# Designing a minibinder against a Metabacillus M67 metallopeptidase

A cysteine sits among hydrophobic strand residues in this site on an M67 family metallopeptidase from Metabacillus, with helices and loops around it. Every structure and binding outcome below is a computational prediction, not a measurement.

Target sequence: MEINEKLFFTEYCLKEIINHGVKYLPNEVCGILSGTNNCIQSVWKLKNELNSDRRFYVGKGVVKCTLKLIEQRGHEVLGIYHSHPATSPIPSTSDIINHPDPNVKMIIISYKKITPVVKCFKIHNQQFKEILFLVKQ

Starting binder: MSELIRYLREQLRRLQQMTDLEEIRNLAYTIIVIILFGLPDDEYAEGIEILREVLRFLERAKRTFNFSASQRIELYYLMFEIEGAIRVLKRRMQ

Here is the predicted structure of the unmutated complex.
Amino acid sequence: MEINEKLFFTEYCLKEIINHGVKYLPNEVCGILSGTNNCIQSVWKLKNELNSDRRFYVGKGVVKCTLKLIEQRGHEVLGIYHSHPATSPIPSTSDIINHPDPNVKMIIISYKKITPVVKCFKIHNQQFKEILFLVKQ
Amino acid sequence: MSELIRYLREQLRRLQQMTDLEEIRNLAYTIIVIILFGLPDDEYAEGIEILREVLRFLERAKRTFNFSASQRIELYYLMFEIEGAIRVLKRRMQ
């Protein structure tokens, strides 16, 4: 049963990742999405408080600390997201190669068009497949 | 080849012998910082090649080391940062 698992966002979380990406245009943003039962319930914005062109300042250990906080909340990592400020919401070759594992979904928010486009992907065996998501109110 | 590039190449070779993610991350960040803040602009192309070699090592490490699920997420963000550094250097070269 290798499933078309439906991914859910709370309305709040979907709005949060879109707003995060808008706030920092034209720079890329990223973060971690956690929840239970395939429902994303928390957004963990990775730090973009450094200079716009110095992403390596996410901070030594920030990701590790975030993952501990997610565990302490009783959540699992359901996804990772990043923005494409000027390109389509399609994973790059690097996105595919670097992806941690198929159980973590990749969410891309594109601002290429006037209305932001959010897409979710399962990445497995150096391939990607768009998956649908639903919004829970 | 400048002394700084020679030093960076030595650090890359050390990195390629490591198996512990925390040690790998610490040295990789050191390499990034030296490249972004220490290289003169006529060496940015070589800096990019060094960063690409770091990425290739991390890709191999992901396939061959037995990293936990959490460590694989940490590794993803390290590679993400290196790609960001490459983009910064490319922008500076324009």
């Amino acid at each position: 049963m290798e499933i078309n698992e439906k991914l859910f966002f709370t309305e709040y979380c979907l709005k949060e990742i879109i707003n995060h990406g808008v706030k920092y245009l034209p720079n890329e943003v990223c973060g971690i999405l956690s929840g239970t039962n395939n429902c994303i319930q928390s957004v963990w914005k990775l730090k973009n408080e450094l200079n716009s062109d110095r992403r390596f300042y996410v901070g030594k250990g920030v990701v590790k600390c975030t993952l501990k906080l997610i565990e302490q909340r009783g959540h699992e990592v359901l996804g990772i997201y990043h923005s494409h400020p000027a390109t389509s919401p399609i994973p790059s070759t690097s996105d595919i190669i670097n992806h941690p594992d198929p159980n973590v979904k990749m969410i891309i928010i594109s601002y290429k068009k006037i209305t932001p486009v959010v897409k979710c992907f399962k990445i497995h065996n150096q391939q990607f497949k768009e998956i649908l998501f639903l919004v829970k109110q | 080849m400048s002394e700084l590039i020679r030093y960076l190449r030595e650090q890359l070779r050390r990195l390629q012998q490591m198996t512990d993610l925390e040690e790998i991350r610490n040295l990789a960040y050191t390499i990034i910082v030296i490249i972004l803040f220490g290289l003169p602009d006529d060496e940015y192309a070589e800096g990019i090649e060094i960063l690409r070699e770091v990425l290739r090592f991390l890709e191999r490490a992901k396939r061959t080391f037995n990293f936990s699920a959490s460590q694989r997420i940490e590794l993803y963000y390290l590679m993400f940062e290196i790609e960001g550094a490459i983009r910064v250097l490319k922008r500076r070269m324009q």

The 94-residue binder lays its helix 4 across that cysteine, the target's Cys30, with helices 2 and 3 making contacts alongside. Each round alters the current lead, which begins as the starting binder. All swaps are in the binder.

## The middle of helix 4

Round 1 tries Tyr76Asn, removing a ring that rests against the target's Ile80, Asn98, Pro100 and Met106. It is predicted to weaken binding greatly, and no reliable complex emerges. A short polar side chain probably cannot fill this largely hydrophobic space.

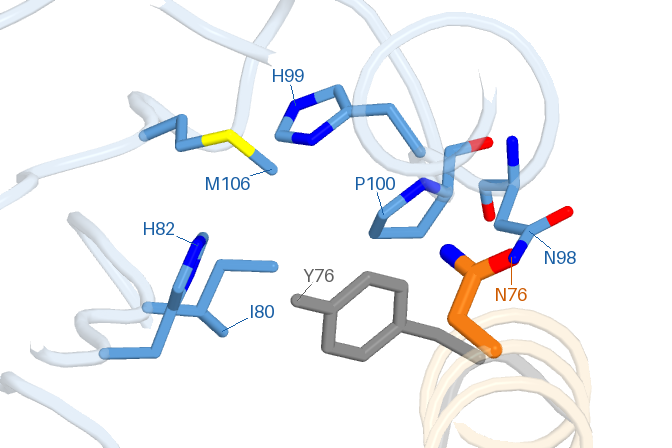
Tyr76Asn overlaid on the lead's pose near target Ile80, Pro100 and Met106, with the old side chain gray, the new one orange and target residues blue. In every panel, a dashed line is a polar contact in that particular model; the discussion ignores those that don't recur across predictions.

Round 2 is Met79Arg, where methionine leans on the target's Asn98. The variant underperforms in silico. Arginine keeps that contact, but the binder loses packing against target Ile97, His82 and Phe56, suggesting that it seats differently.

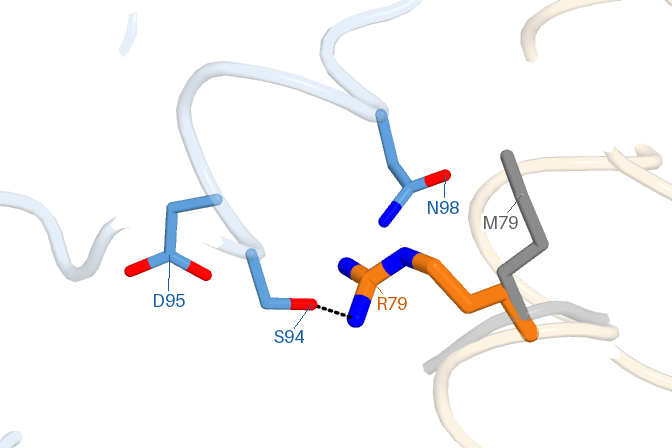
Met79Arg beside target Ser94, Asp95 and Asn98.

In round 3, Ile73Met+Tyr76Leu replaces the same tyrosine and an isoleucine touching target Leu67, Val77 and Pro100. Affinity is expected to fall sharply, and the binder's placement becomes uncertain. Both replacements are hydrophobic, so shape may matter, though either could be responsible.

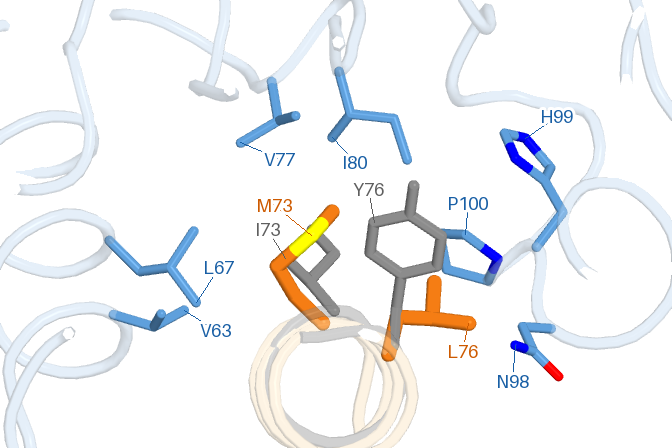
Ile73Met+Tyr76Leu overlaid on the lead's pose near target Leu67, Val77, Ile80 and Pro100.

Round 4, Tyr76Phe, takes only the hydroxyl off the ring beside target Ile80 and Met106. This is predicted to be harmful. Phenylalanine keeps every packing partner and adds target His99, so the contacts do not explain the preference for tyrosine.

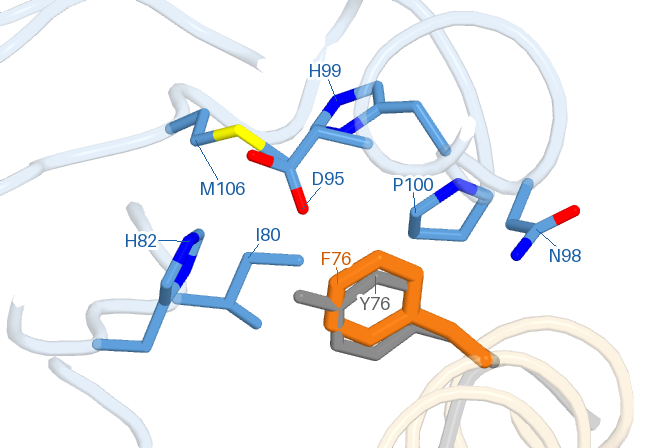
Tyr76Phe among target Ile80, Asn98, His99, Pro100 and Met106.

## Along helix 4, from target Lys64 to Ser94

Round 5 combines Glu74Thr+Phe80Met. The glutamate lies against target Lys64, and the phenylalanine against Cys30 and His82. The pair is predicted to weaken binding. Threonine only grazes target Val63 and Leu67, while methionine keeps Cys30 but loses His82. Binder Ile32 gains contact with target Tyr57, but the salt bridge from binder Arg87 to target Glu28 disappears. Thinner packing at either swapped position could be the cause.

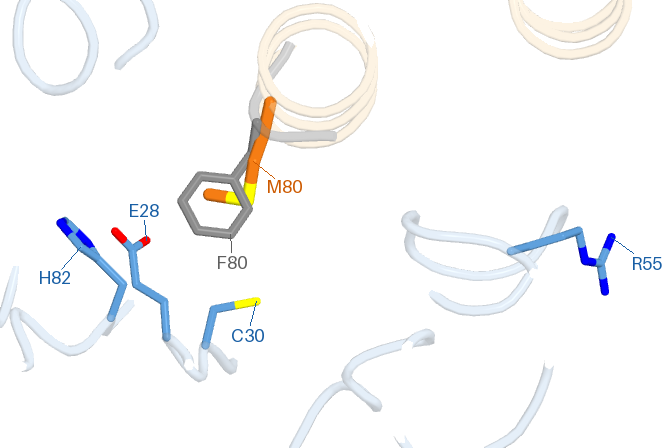
Phe80Met near target Glu28, Cys30 and His82.

Round 6 tests Glu74Asn+Tyr77Trp. Besides the glutamate at target Lys64, it changes a tyrosine that nestles among target Cys30, Ile32, Leu46, Val63 and Ile80 and hydrogen-bonds to Gly31's backbone. The variant underperforms badly in silico, with no dependable binding mode. Tryptophan may be too bulky for the pocket, although its effect cannot be separated from the asparagine's.

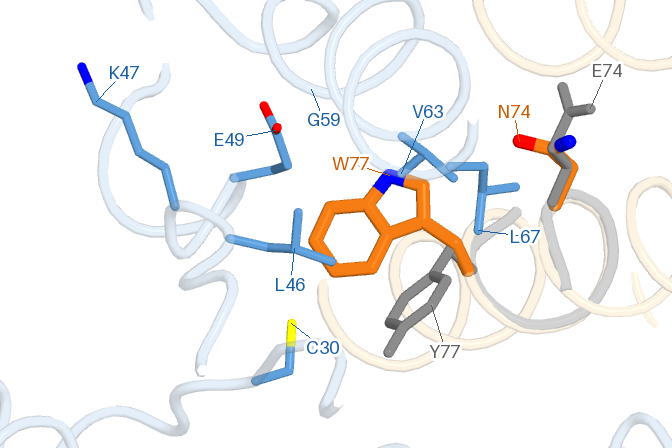
Glu74Asn+Tyr77Trp near target Cys30, Leu46, Val63 and Leu67.

In round 7, Glu83Tyr replaces a carboxylate hydrogen-bonded to target Ser94 and Asn98. A large loss of affinity is expected, and the complex cannot be modelled with confidence. A bulky ring probably cannot reproduce those polar contacts.

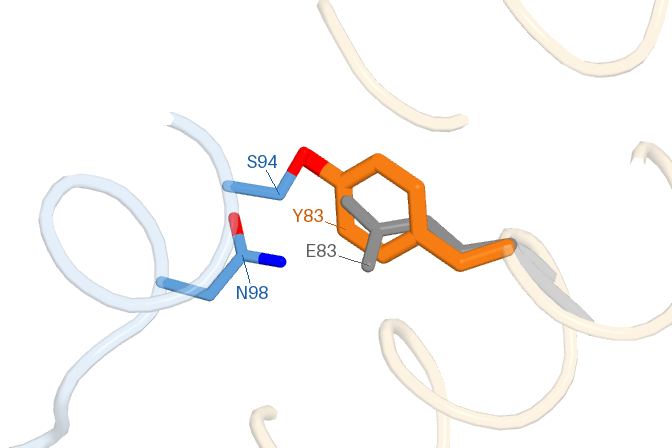
Glu83Tyr overlaid on the lead's pose beside target Ser94 and Asn98.

Round 8 makes Ile73Glu, at the contact with target Leu67, Val77 and Pro100. It is predicted to be very harmful, leaving the binder without a convincing placement. Burying a charge among nonpolar groups is the likely cost.

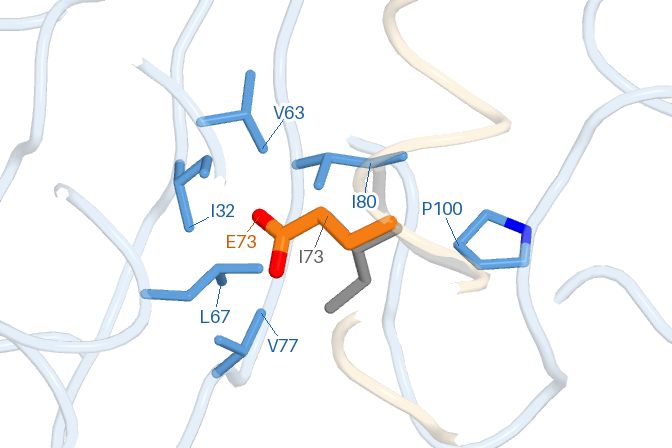
Ile73Glu overlaid on the lead's pose near target Leu67, Val77 and Pro100.

Round 9 is Glu74Pro, again opposite target Lys64. It is predicted to weaken binding severely and yields no trustworthy complex. Proline lacks a backbone NH and may distort helix 4 right beside binder Ile73.

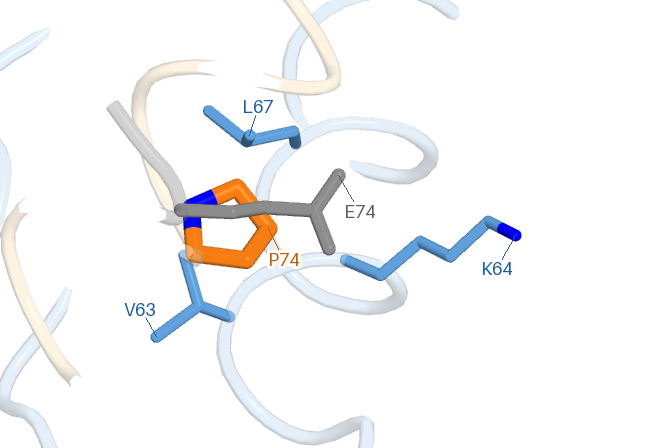
Glu74Pro overlaid on the lead's pose near target Val63, Lys64 and Leu67.

## Facing the target's Phe56 loop

Round 10 brings Glu81Phe. The glutamate lies against target Phe56 and Val58 and hydrogen-bonds to Phe56's backbone. The swap is predicted to strengthen binding and becomes the current lead. The ring gives up the hydrogen bond, keeps both neighbours and adds target Cys30, so this patch seems to prefer a nonpolar group. The gain comes even though binder Glu59 leaves target Ile97 and binder Arg25 nears the like-charged target Lys64.

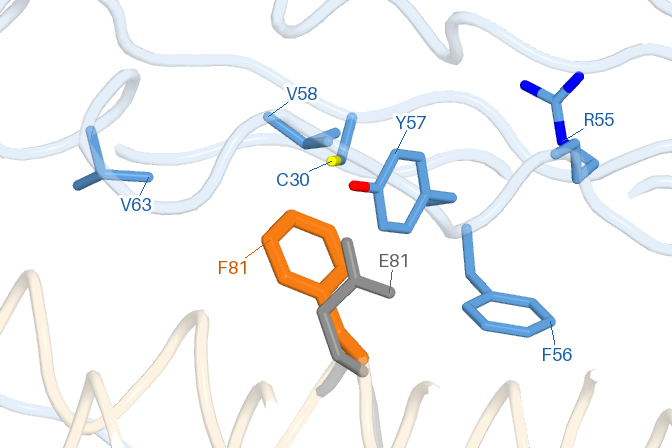
Glu81Phe against target Cys30, Phe56 and Val58.

Round 11, Glu59Asp+Phe81Ile, replaces that ring and shortens a helix 3 glutamate that brushes target Asn98. The pair is predicted to be harmless but no better, so the lead stays. Aspartate skims target Ile97, and isoleucine makes no lasting contact. Perhaps round 10 owed as much to removing a charge from a greasy patch as to adding a ring.

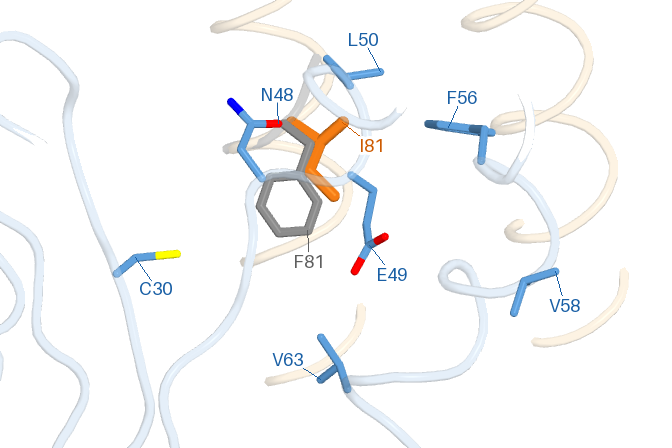
Phe81Ile near target Cys30, Phe56, Val58 and Val63.

Round 12 pairs Ala85Glu+Arg92Glu on helix 4. The alanine touches target Phe56, while the arginine has no stable partner. This variant outperforms the lead in silico and replaces it. Glu85 has no consistent contact here, but Glu92 forms salt bridges with target Arg54 and Arg55. Binder Leu36 and Tyr44 also gain hydrogen bonds to Arg55, and binder Phe81 reaches target Val63. Better charge matching with the basic loop is a plausible reason, though neither swap is tested alone.

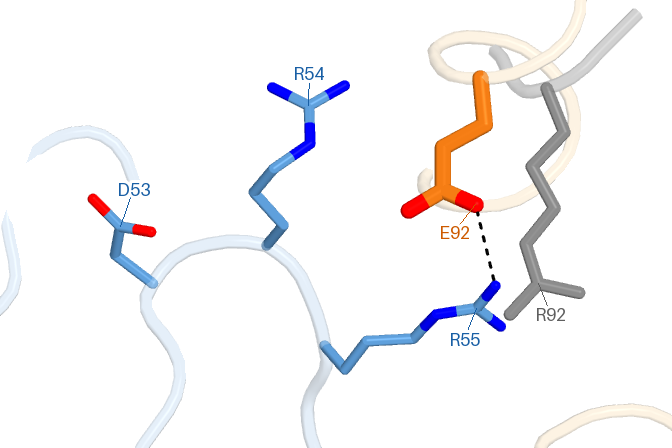
Arg92Glu beside target Asp53, Arg54 and Arg55.

## Helix 2 and the target's Lys60–Leu67 stretch

In round 13, Ile32Tyr+Glu74Leu changes a helix 2 isoleucine with no persistent contact and the glutamate now touching target Val63 and Lys64. The pair is expected to enhance affinity and is carried forward. Tyrosine settles against target Tyr57, and leucine covers Val63, Lys64 and Leu67.

Elsewhere, binder Asn26 hydrogen-bonds to target Lys60, binder Phe37 and Glu59 regain target Tyr57 and Ile97, and binder Arg25 moves clear of target Lys64. Target Arg55 loses its links to binder Tyr44 and Glu92. Added hydrophobic packing probably outweighs those losses, and either swap could supply it.

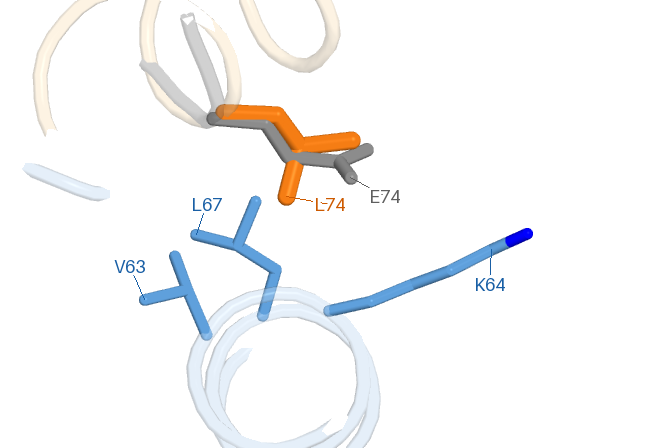
Glu74Leu against target Val63, Lys64 and Leu67.

Round 14 tries Asn26Asp+Ser70Asn, altering the hydrogen bond to target Lys60 and a helix 4 serine that just reaches target Leu67. Predicted binding is essentially unchanged, and the lead stays. Aspartate forms a salt bridge with Lys60 and asparagine rests on Leu67. The bridge may add little because water competes for both charges.

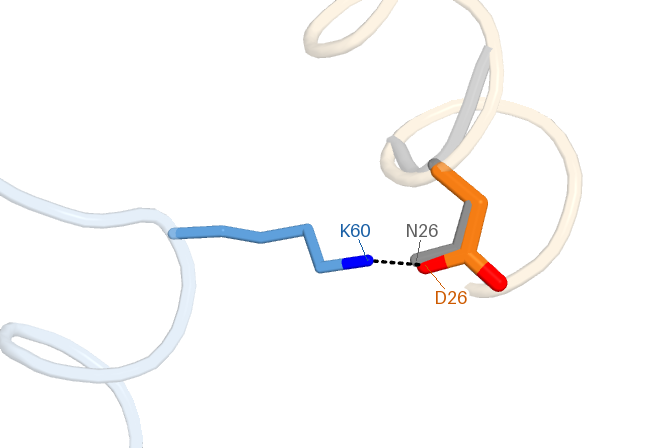
Asn26Asp beside target Lys60.

## Helix 4 and its neighbours

Round 15 repeats Met79Arg on the current lead, where methionine still touches target Asn98. It is expected to reduce affinity here too. Arginine keeps Asn98 and hydrogen-bonds to target Ser94, and binder Leu36 packs against target Arg55. However, binder Glu83 loses its bond to Asn98, so arginine may be disturbing an existing polar network.

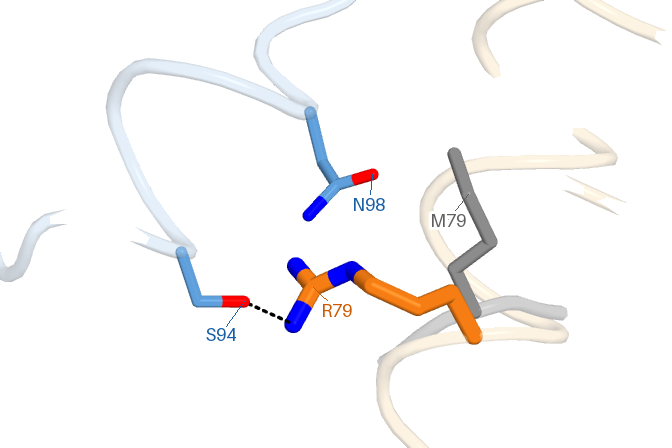
Met79Arg beside target Ser94 and Asn98.

Round 16 is Tyr77Phe, removing the hydroxyl that bonds to target Gly31 from the ring beside Cys30. It is predicted to be harmless, with no gain, and is not kept. All the ring's packing survives, while binder Arg25 drifts back toward target Lys64. Filling this pocket apparently matters more than the hydrogen bond.

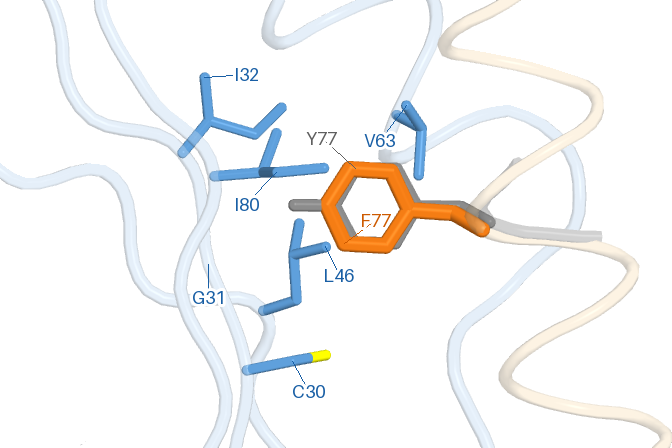
Tyr77Phe among target Cys30, Gly31, Ile32, Leu46, Val63 and Ile80.

Round 17 tests Tyr44Arg+Ile73Ala. The helix 3 tyrosine glances off target Arg55, and the isoleucine contacts target Leu67, Val77 and Pro100. The pair underperforms drastically in silico, with no credible complex. Alanine could leave a cavity, arginine could repel Arg55, or both.

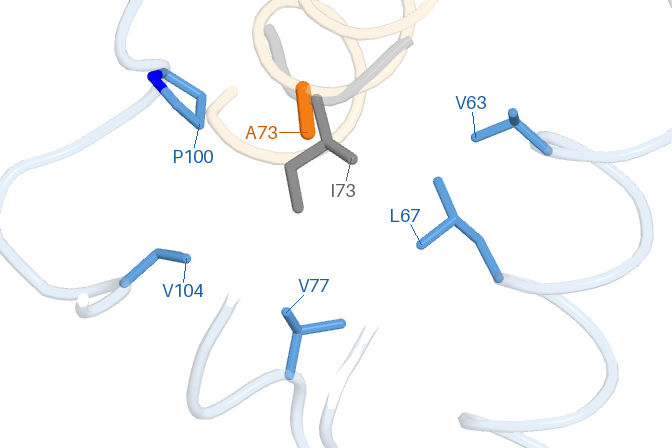
Ile73Ala overlaid on the lead's pose near target Leu67, Val77 and Pro100.

In round 18, Ile73Val trims one carbon from the side chain in that same hydrophobic patch. The variant performs on a par in silico, so the lead keeps isoleucine. Valine loses target Val77 but holds Leu67 and Pro100, which seems to be enough.

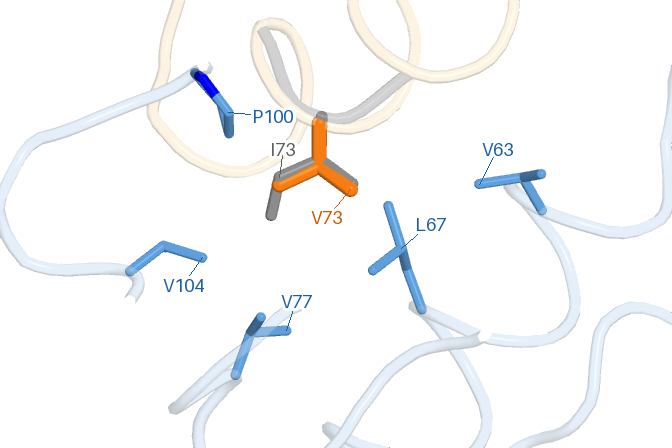
Ile73Val near target Leu67, Val77 and Pro100.

Round 19, Phe80His+Phe81Trp, changes the ring on target Cys30 and His82 and the ring on target Phe56, Val58 and Val63. It is predicted to weaken binding greatly. Histidine keeps His82 and hydrogen-bonds to target Glu28 but loses Cys30, while tryptophan retains its predecessor's partners.

Binder Tyr29 and Tyr32 gain hydrogen bonds to the target's loop, but Tyr32 stops packing on target Tyr57, and binder Lys62 loses its bonds to the backbone of target Ile97 and His99. Added polarity, added bulk or both may shift the binder.

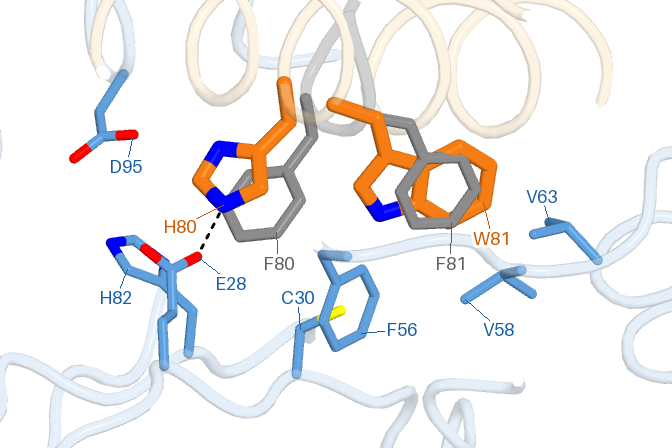
Phe80His+Phe81Trp near target Glu28, Cys30, Phe56, Val58 and His82.

## The complete interface

The best design is the round 13 lead, carrying Ile32Tyr+Glu74Leu+Glu81Phe+Ala85Glu+Arg92Glu. It far outperforms the starting binder in silico, with a confidently modelled interface. In this model Glu85 makes the salt bridge to target Arg55 and Glu92 has no steady partner, so the exact charge pairing is uncertain.

Final binder: MSELIRYLREQLRRLQQMTDLEEIRNLAYTIYVIILFGLPDDEYAEGIEILREVLRFLERAKRTFNFSASQRILLYYLMFFIEGEIRVLKREMQ

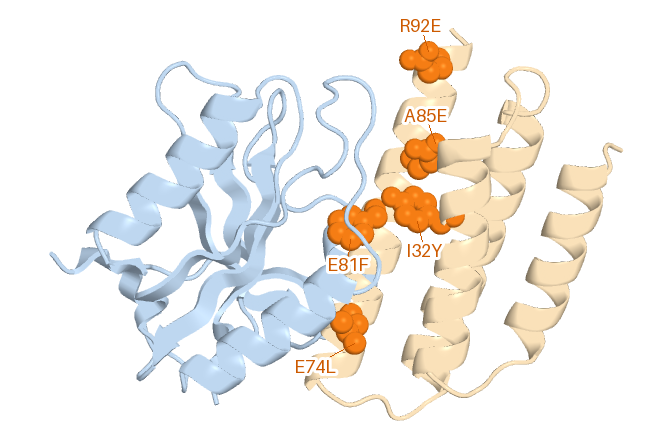
The whole final complex, with the target pale blue, the binder pale orange and side chains that differ from the start as orange spheres.

## What this target wants from a binder

The predictions favor a hydrophobic face on binder helix 4. It has isoleucine or valine at 73, tyrosine at 76, and tyrosine or phenylalanine at 77, in the pocket by target Cys30. Position 81 suits phenylalanine and appears to tolerate isoleucine. Phenylalanine at 80, leucine at 74 and tyrosine at helix 2 position 32 are also favored, though only paired swaps support them.

Around that face, the predictions favor keeping binder Glu83 for its hydrogen bonds to target Ser94 and Asn98, with acidic side chains facing target Arg54 and Arg55.

They argue against a charge at binder position 73, proline at 74, asparagine or even phenylalanine at 76, arginine at 79 and tyrosine at 83. Tryptophan at 77 or 81 is suspect but never tested alone.